# Substitutions in a nanobody designed against a Staphylococcus cytosolic protein

The target was a cytosolic protein from Staphylococcus.

Target sequence: MFTGYKKISDLETAYDEERRKLNDKLEQLQEIKHQIKLDCEYSYDCFLYLKNKMDYSQESNVKMTHIINEFNDEMTQRIKNEEMKIERSKDELKREYLKEIEKMGGRE

Starting nanobody, numbered sequentially rather than by an antibody scheme: QLQLVESGGGLVQAGGSMRLSCAASGTGTIMFMGWHRQAPGKQRELVAKIGRVAAVYDDSVKGRFTISRDNTKNTVYLQMNSLKVEDTAVYYCAALTLDDGLKRYWGQGTQVTVSS

Folding the sequences together gives this model.
Amino acid sequence: MFTGYKKISDLETAYDEERRKLNDKLEQLQEIKHQIKLDCEYSYDCFLYLKNKMDYSQESNVKMTHIINEFNDEMTQRIKNEEMKIERSKDELKREYLKEIEKMGGRE
Amino acid sequence: QLQLVESGGGLVQAGGSMRLSCAASGTGTIMFMGWHRQAPGKQRELVAKIGRVAAVYDDSVKGRFTISRDNTKNTVYLQMNSLKVEDTAVYYCAALTLDDGLKRYWGQGTQVTVSS
Repeated sequence: MFTGYKKISDLETAYDEERRKLNDKLEQLQEIKHQIKLDCEYSYDCFLYLKNKMDYSQESNVKMTHIINEFNDEMTQRIKNEEMKIERSKDELKREYLKEIEKMGGRE
Repeated sequence: QLQLVESGGGLVQAGGSMRLSCAASGTGTIMFMGWHRQAPGKQRELVAKIGRVAAVYDDSVKGRFTISRDNTKNTVYLQMNSLKVEDTAVYYCAALTLDDGLKRYWGQGTQVTVSS
């Protein structure tokens, strides 16, 4: 990714741009986390409203709670997996950059 | 791979109403859908977005615009009431997916013109 640059400043600019792209993805992922929180809160509020109006049984309460929690758990795991992928990409990007900086610093 | 097809838009008098629709087709788990708008000479800005059930609105449209989503059709709607001249913009449908990595998709945009 960072091979072929002749000036350290150009290499630094390329690294900064790629890092910015990964950070933009992390920002989008935070947007998703926030939306899932809102969806879960809304679902719980709707459930509480219906429970107060319809006197749900204990069995129905357990089922509804499980549905909401199962959705939240699934989405949380997907988000964690994507966060981990992005962080690994950032680590790899930094390693590649430092390797090329060392090569350029070792040239006579 | 997701495609967004917008419908609606056009010319309306101030105080009037208009409804926009955006249908998503293709593959992907859509985390949220929404509408952005871009007025002449301005940056694209969020108008409203909706996840599975919860909606978020920009303060400038609260009480006038309503976003809704039909998850069985992967379609989002924007009901725009009490339209003002400052609502004039190109309105873009957007979706964010998380199936084959994080991806954001945009429609082609539809012009909304509010005349005084």

All structures and effects on binding were computed with a model, not measured.

## Candidate 1: leucine 98 to threonine

Changing leucine 98 to threonine in the binder's CDR3 sent computed binding sharply down. Leu98 had rested against the target's Leu29, Ile79 and Glu82, whereas the variant could not be placed reliably. Threonine was probably too short and polar for this partly hydrophobic patch. The starting design remained the incumbent.

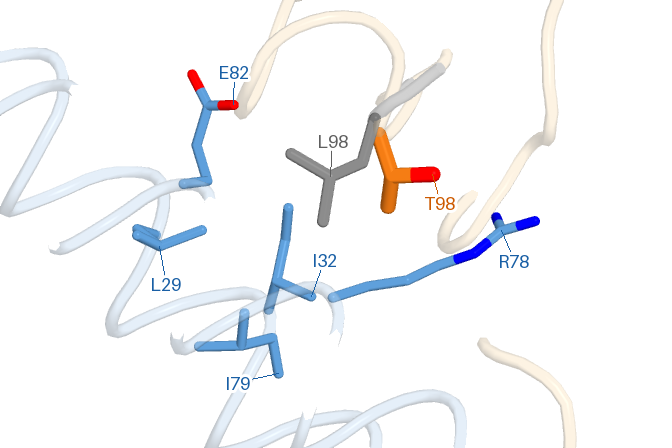
Leucine 98 to threonine, overlaid on the earlier pose, with the old side chain gray, the new one orange and target Leu29, Ile32, Arg78, Ile79 and Glu82 blue. These views use one predicted model apiece and draw its polar contacts as dashes; the text goes by what most predictions agree on, which may be fewer bonds.

## Candidate 2: valine 53 to arginine

With valine 53 to arginine in CDR2, the design ranked lower. Val53 had lain against target Asp39 and Tyr42, its backbone hydrogen-bonded to Asp39. No dependable binding geometry emerged with arginine, whose length may have outweighed any attraction to the nearby acid.

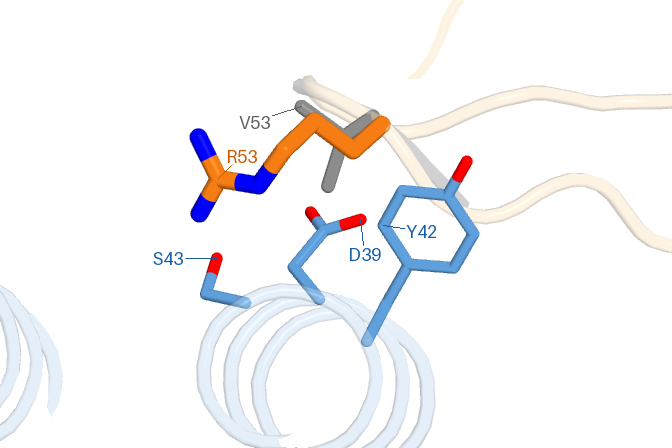
Valine 53 to arginine, overlaid on the earlier pose, with target Asp39, Tyr42 and Ser43.

## Candidate 3: lysine 49 to asparagine

The CDR2 substitution of lysine 49 to asparagine was expected to reduce affinity greatly. Lys49 had formed a salt bridge with target Glu31, and the variant's placement was uncertain. Asparagine has neither the charge nor the reach of lysine, a likely reason for the drop.

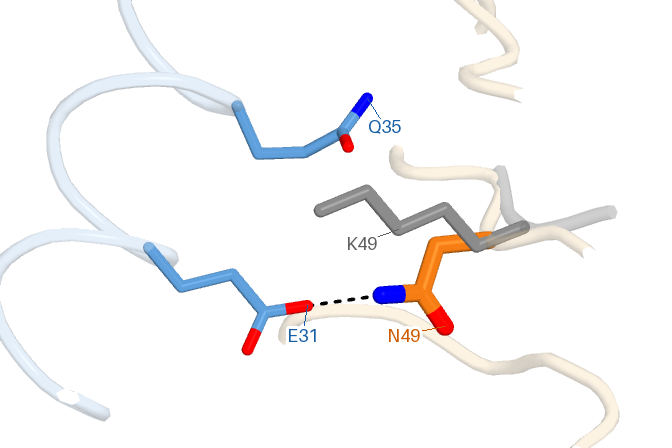
Lysine 49 to asparagine, shown with target Glu31 and Gln35.

## Candidate 4: phenylalanine 32 to arginine

Computed binding fell steeply on changing phenylalanine 32 to arginine in CDR1. The ring had covered the target's Glu31, Ile32 and Gln35, and the variant gave no trustworthy complex. A long, positive side chain may have fitted poorly where binder Lys49 already engaged the target's acid.

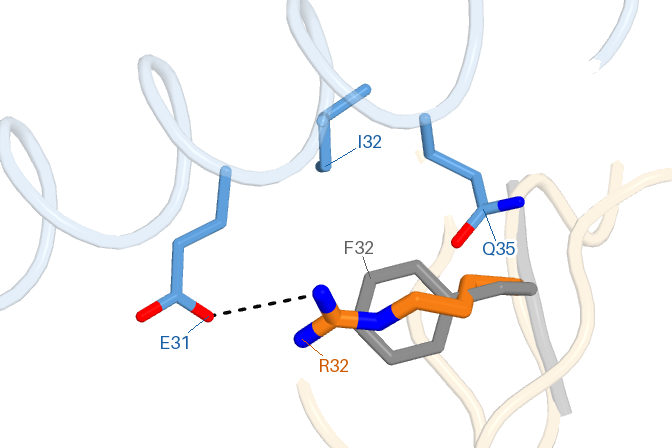
Phenylalanine 32 to arginine, shown with target Glu31, Ile32 and Gln35.

## Candidate 5: phenylalanine 32 to glutamate

Changing phenylalanine 32 to glutamate left computed binding about level, and the incumbent stayed. The ring's packing gave way to a negative charge near target Glu31. Binder Lys49 also lost its salt bridge to that residue, and binder Met31 lost contact with target Ile36. These changes all looked unfavorable, so the contacts did not explain the tie.

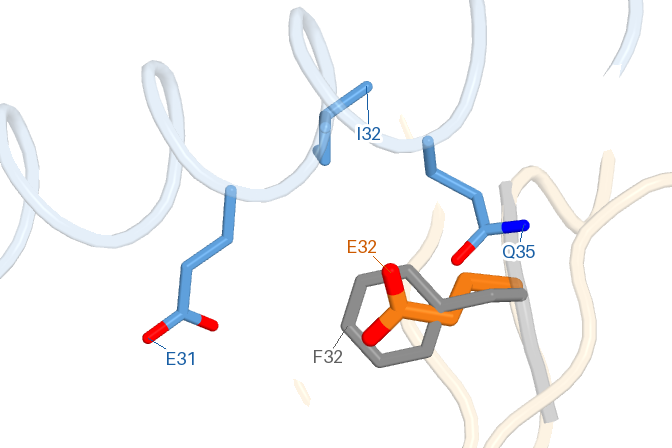
Phenylalanine 32 to glutamate, beside target Glu31, Ile32 and Gln35.

## Candidate 6: lysine 49 to histidine

The candidate carrying lysine 49 to histidine ranked far lower. The model found no reliable arrangement to compare with the original salt bridge to target Glu31. Histidine, shorter than lysine and mostly uncharged at neutral pH, was presumably a poor partner for the carboxylate.

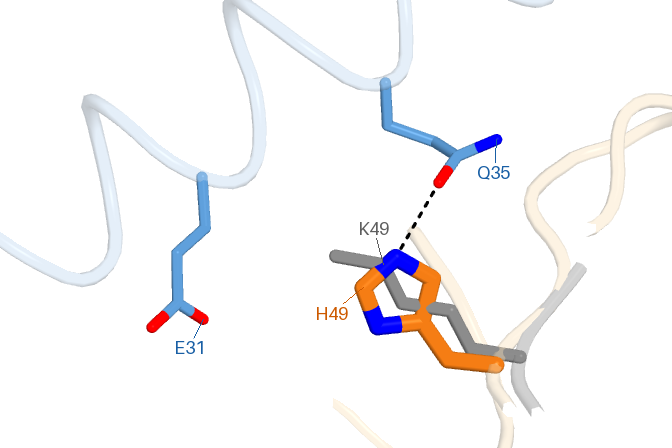
Lysine 49 to histidine, shown with target Glu31 and Gln35.

## Candidate 7: arginine 52 to tyrosine

In CDR2, arginine 52 to tyrosine was expected to enhance affinity. The backbone hydrogen bond to target Asp39 persisted, and the new ring met target Phe71, a contact arginine had not made. Binder Ala54 also settled against target Tyr42. The added nonpolar packing plausibly accounted for the gain, and this candidate became the incumbent.

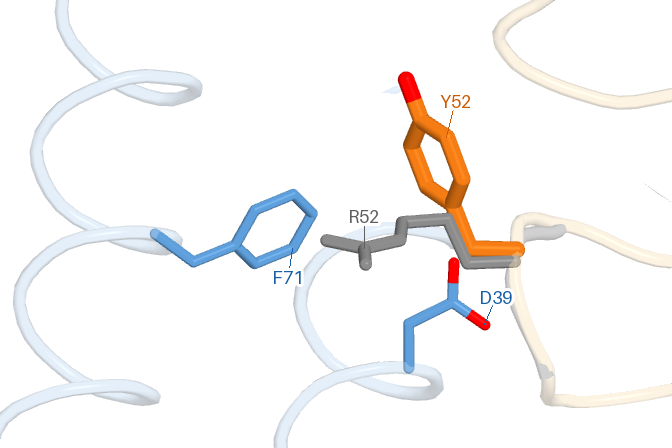
Arginine 52 to tyrosine, shown with target Asp39 and Phe71.

## Candidate 8: leucine 98 to asparagine

Leucine 98 to asparagine ranked far below the new incumbent. There, Leu98 touched target Leu29, Arg78, Ile79 and Glu82 and made a backbone hydrogen bond to Arg78. Like threonine, asparagine left the binding geometry unresolved, suggesting that small polar residues could not replace leucine's hydrophobic bulk.

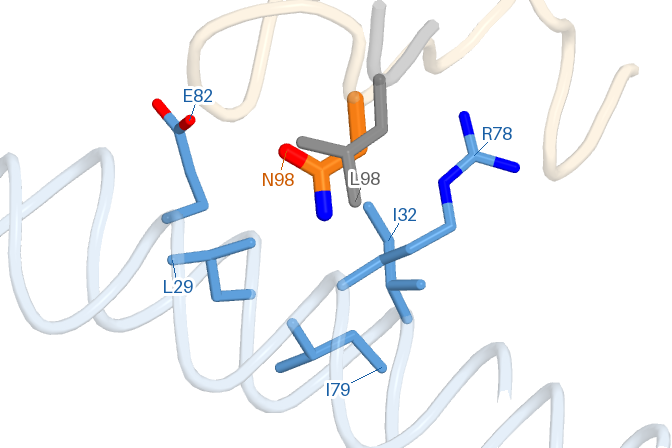
Leucine 98 to asparagine, overlaid on the earlier pose, with target Leu29, Ile32, Arg78, Ile79 and Glu82.

## Candidate 9: lysine 49 to asparagine

On the Tyr52 background, lysine 49 to asparagine brought computed binding down. The salt bridge to target Glu31 disappeared, Asn49 made no lasting contact, and binder Leu98 came away from target Ile79. The penalty was smaller than in the starting design, perhaps because Tyr52 helped hold the complex in place.

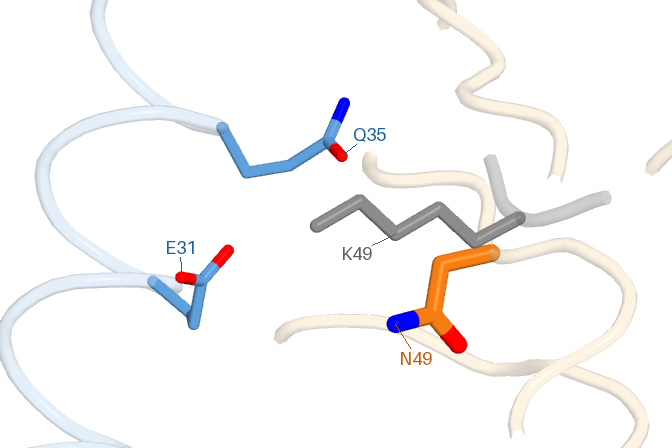
Lysine 49 to asparagine, with target Glu31 and Gln35 drawn.

## Candidate 10: glycine 51 to phenylalanine

A large reduction in affinity was expected from glycine 51 to phenylalanine in CDR2. Gly51 had only grazed target Gln35 and Asp39, and the variant could not be positioned with confidence. A bulky ring may have crowded this close approach or distorted the adjoining loop, whose backbone bonded to target Asp39.

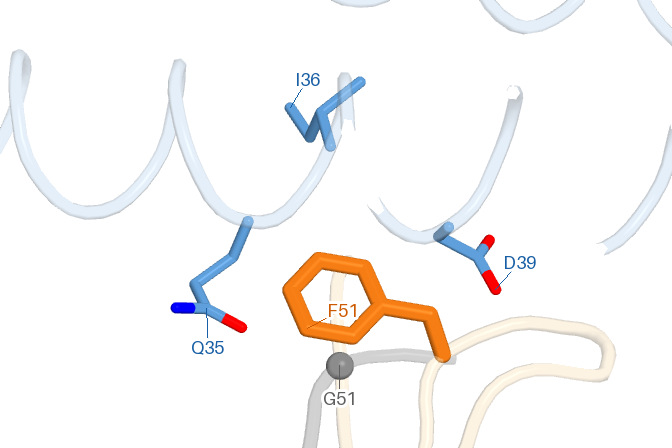
Glycine 51 to phenylalanine, shown with target Gln35, Ile36 and Asp39.

## Candidate 11: aspartate 99 to tryptophan

Changing aspartate 99 to tryptophan in CDR3 lowered the ranking. Asp99 had merely brushed target Arg78, while tryptophan lay against both Met75 and Arg78. However, binder Leu98 exchanged target Ile79 for Ile32, and binder Leu102 lost its packing and backbone hydrogen bond with target Glu82. Disturbing the rest of the loop apparently cost more than the indole added.

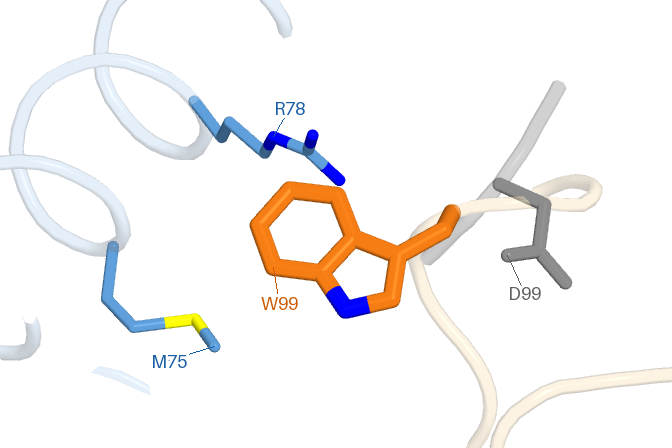
Aspartate 99 to tryptophan, beside target Met75 and Arg78.

## Candidate 12: lysine 49 to threonine

Computed binding went down with lysine 49 to threonine. A marginal contact with target Gln35 replaced the salt bridge to Glu31, and binder Leu102 lost its hydrogen bond and packing with target Glu82. Asparagine, histidine and threonine together pointed to a preference for a long, positive side chain here.

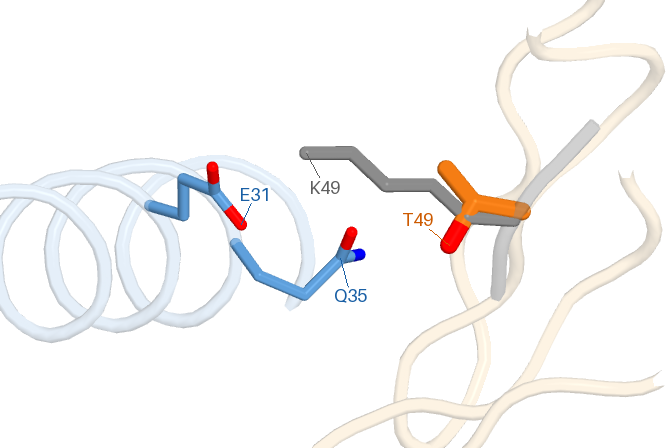
Lysine 49 to threonine, shown with target Glu31 and Gln35.

## Candidate 13: phenylalanine 32 to tyrosine

Phenylalanine 32 to tyrosine ranked about even with the incumbent and was not retained. Tyrosine hydrogen-bonded to target Glu31 and still touched target Ile32, but no longer packed against Glu31 or Gln35. Binder Leu102 also lost its packing with target Glu82. The new bond and the lost packing may have roughly cancelled.

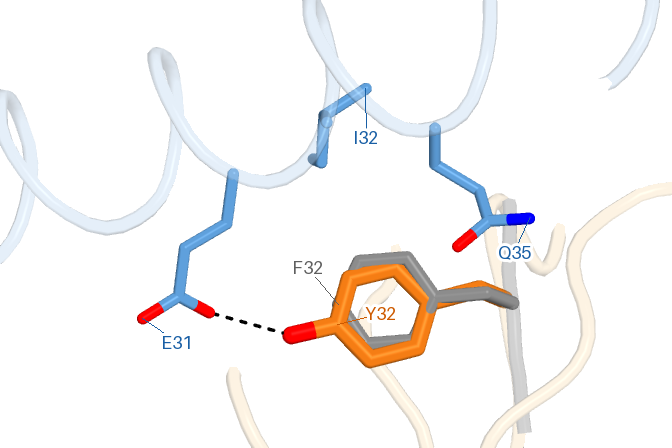
Phenylalanine 32 to tyrosine, beside target Glu31, Ile32 and Gln35.

## Candidate 14: phenylalanine 32 to isoleucine

Computed binding rose steeply on changing phenylalanine 32 to isoleucine. The new side chain met the same target residues as the ring: Glu31, Ile32 and Gln35. In CDR3, Gly101 gained a backbone hydrogen bond to target Lys25, while Leu102 lost one to target Glu82. These contacts did not explain so large a gain, though a compact, branched side chain may have fitted the helix better. This candidate became the incumbent, carrying Ile32 and Tyr52.

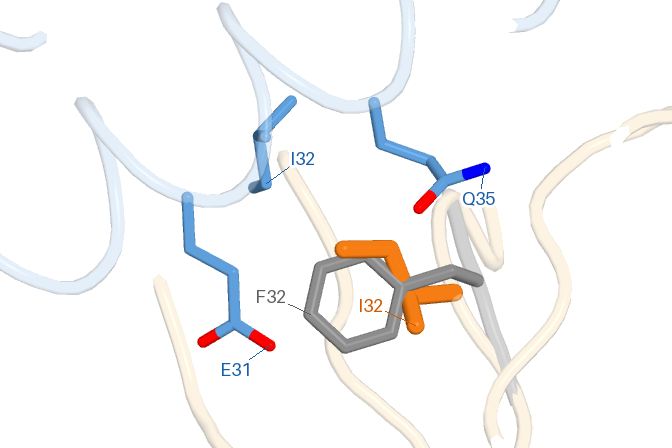
Phenylalanine 32 to isoleucine, shown with the target's Glu31, Ile32 and Gln35.

## Candidate 15: isoleucine 32 to tryptophan

Changing the binder's isoleucine 32 to tryptophan was expected to reduce affinity greatly. Where isoleucine had packed against target Glu31, Ile32 and Gln35, tryptophan only skimmed Glu31 and Gln35. The binder lost its Lys49 salt bridge and Gly101 hydrogen bond, although Leu102 regained its backbone bond to target Glu82. The indole was probably too large to sit as isoleucine had.

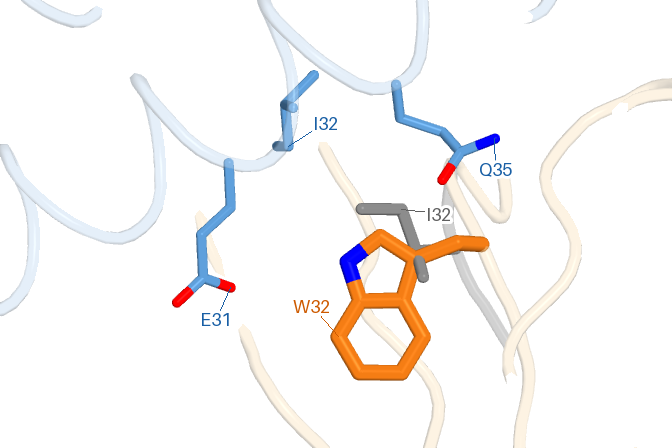
Isoleucine 32 to tryptophan, shown with the target's Glu31, Ile32 and Gln35.

## Candidate 16: tyrosine 52 to leucine

Predicted affinity was essentially unchanged by tyrosine 52 to leucine. Leucine preserved both the backbone hydrogen bond to target Asp39 and the contact with Phe71. This suggested that hydrophobic surface mattered here more than an aromatic ring or hydroxyl. The incumbent kept Tyr52.

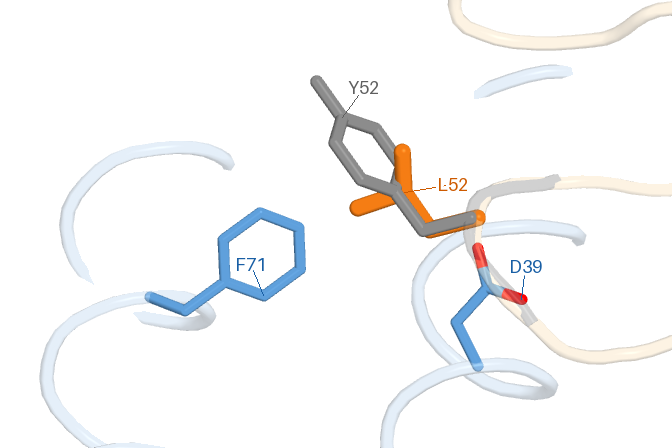
Tyrosine 52 to leucine, beside target Asp39 and Phe71.

## Candidate 17: lysine 103 to glutamate

The CDR3 substitution of lysine 103 to glutamate made little difference to the ranking and was not carried forward. Lys103 had no persistent partner, and glutamate scarcely reached target Lys25. Binder Leu98 gained contact with target Leu29, while binder Gly101 lost its bond to Lys25. The position seemed too peripheral for its charge to matter much.

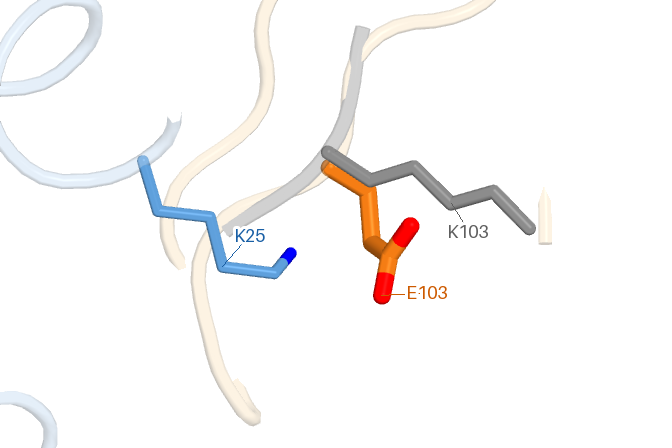
Lysine 103 to glutamate, shown with target Lys25.

## Candidate 18: leucine 102 to tyrosine

With leucine 102 to tyrosine in CDR3, computed binding went down. Leu102 had nestled against target Lys25, Gln28 and Leu29, with a backbone hydrogen bond to Lys25. Tyrosine kept Leu29 but otherwise met target Glu82 and Ile86, hydrogen-bonding to Glu82. Binder Gly101 lost its bond to target Lys25 too, so the larger ring may have drawn the loop away from that helix.

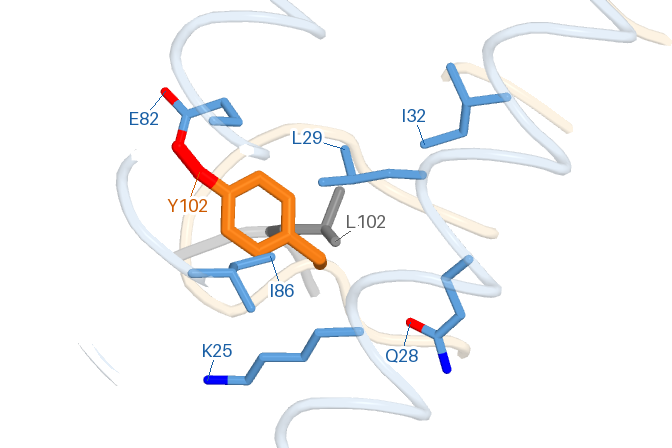
Leucine 102 to tyrosine, among target Lys25, Gln28, Leu29, Ile32, Glu82 and Ile86.

## Candidate 19: leucine 102 to valine

Leucine 102 to valine ranked higher and gave the new incumbent. Valine retained the packing with target Lys25, Gln28 and Leu29 and the backbone bond to Lys25. Binder Asp99 gained a backbone hydrogen bond to target Arg78, and binder Gly101 switched its bond from target Lys25 to Glu82. The smaller side chain may have let CDR3 settle closer to the target.

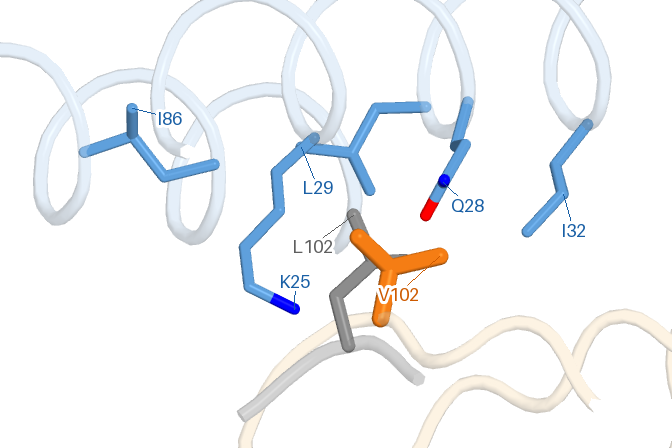
Leucine 102 to valine, among target Lys25, Gln28, Leu29, Ile32 and Ile86.

## Phenylalanine 32 to isoleucine, arginine 52 to tyrosine and leucine 102 to valine

Candidate 19, which combined these substitutions, was the best overall. It ranked far higher than the starting design, and its interface was predicted with confidence.

Final sequence: QLQLVESGGGLVQAGGSMRLSCAASGTGTIMIMGWHRQAPGKQRELVAKIGYVAAVYDDSVKGRFTISRDNTKNTVYLQMNSLKVEDTAVYYCAALTLDDGVKRYWGQGTQVTVSS

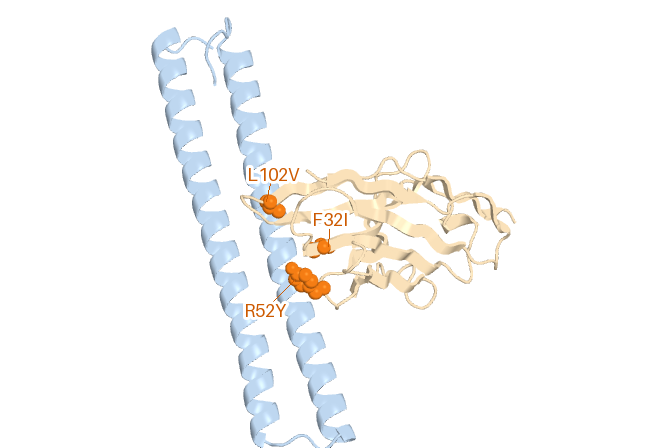
The whole final complex, with the target pale blue, the binder pale orange and the side chains that differ from the start as orange spheres.

On this helical surface, the predictions favored compact, branched hydrophobic residues at two binder positions: isoleucine at 32, against target Glu31, Ile32 and Gln35, and valine at 102, against target Lys25, Gln28 and Leu29. They favored tyrosine or leucine at 52 to reach target Phe71, and lysine at 49 to pair with target Glu31, although candidate 5 lost that bridge without a net penalty. Leucine was preferred at 98 over the polar alternatives tried, even though only target Arg78 remained its partner in the final complex.

Backbone hydrogen bonds tied binder residues 52 to 54 to target Asp39, and CDR3 to target Lys25, Arg78 and Glu82. Binder Met31 and Leu96 added packing around target Ile32, while binder Arg104 and Asp100 formed salt bridges with target Glu31 and Lys85, respectively, with Asp100 also near the like charge of target Glu82. Those four binder positions were never varied, so their preferences remained untested.

The predictions argued against shorter, neutral residues at binder position 49, small polar ones at 98 and arginine at 32 or 53. They also disfavored added bulk in the form of tryptophan at 32 or 99, phenylalanine in place of Gly51 and tyrosine at 102, even where the larger side chain made new contacts of its own.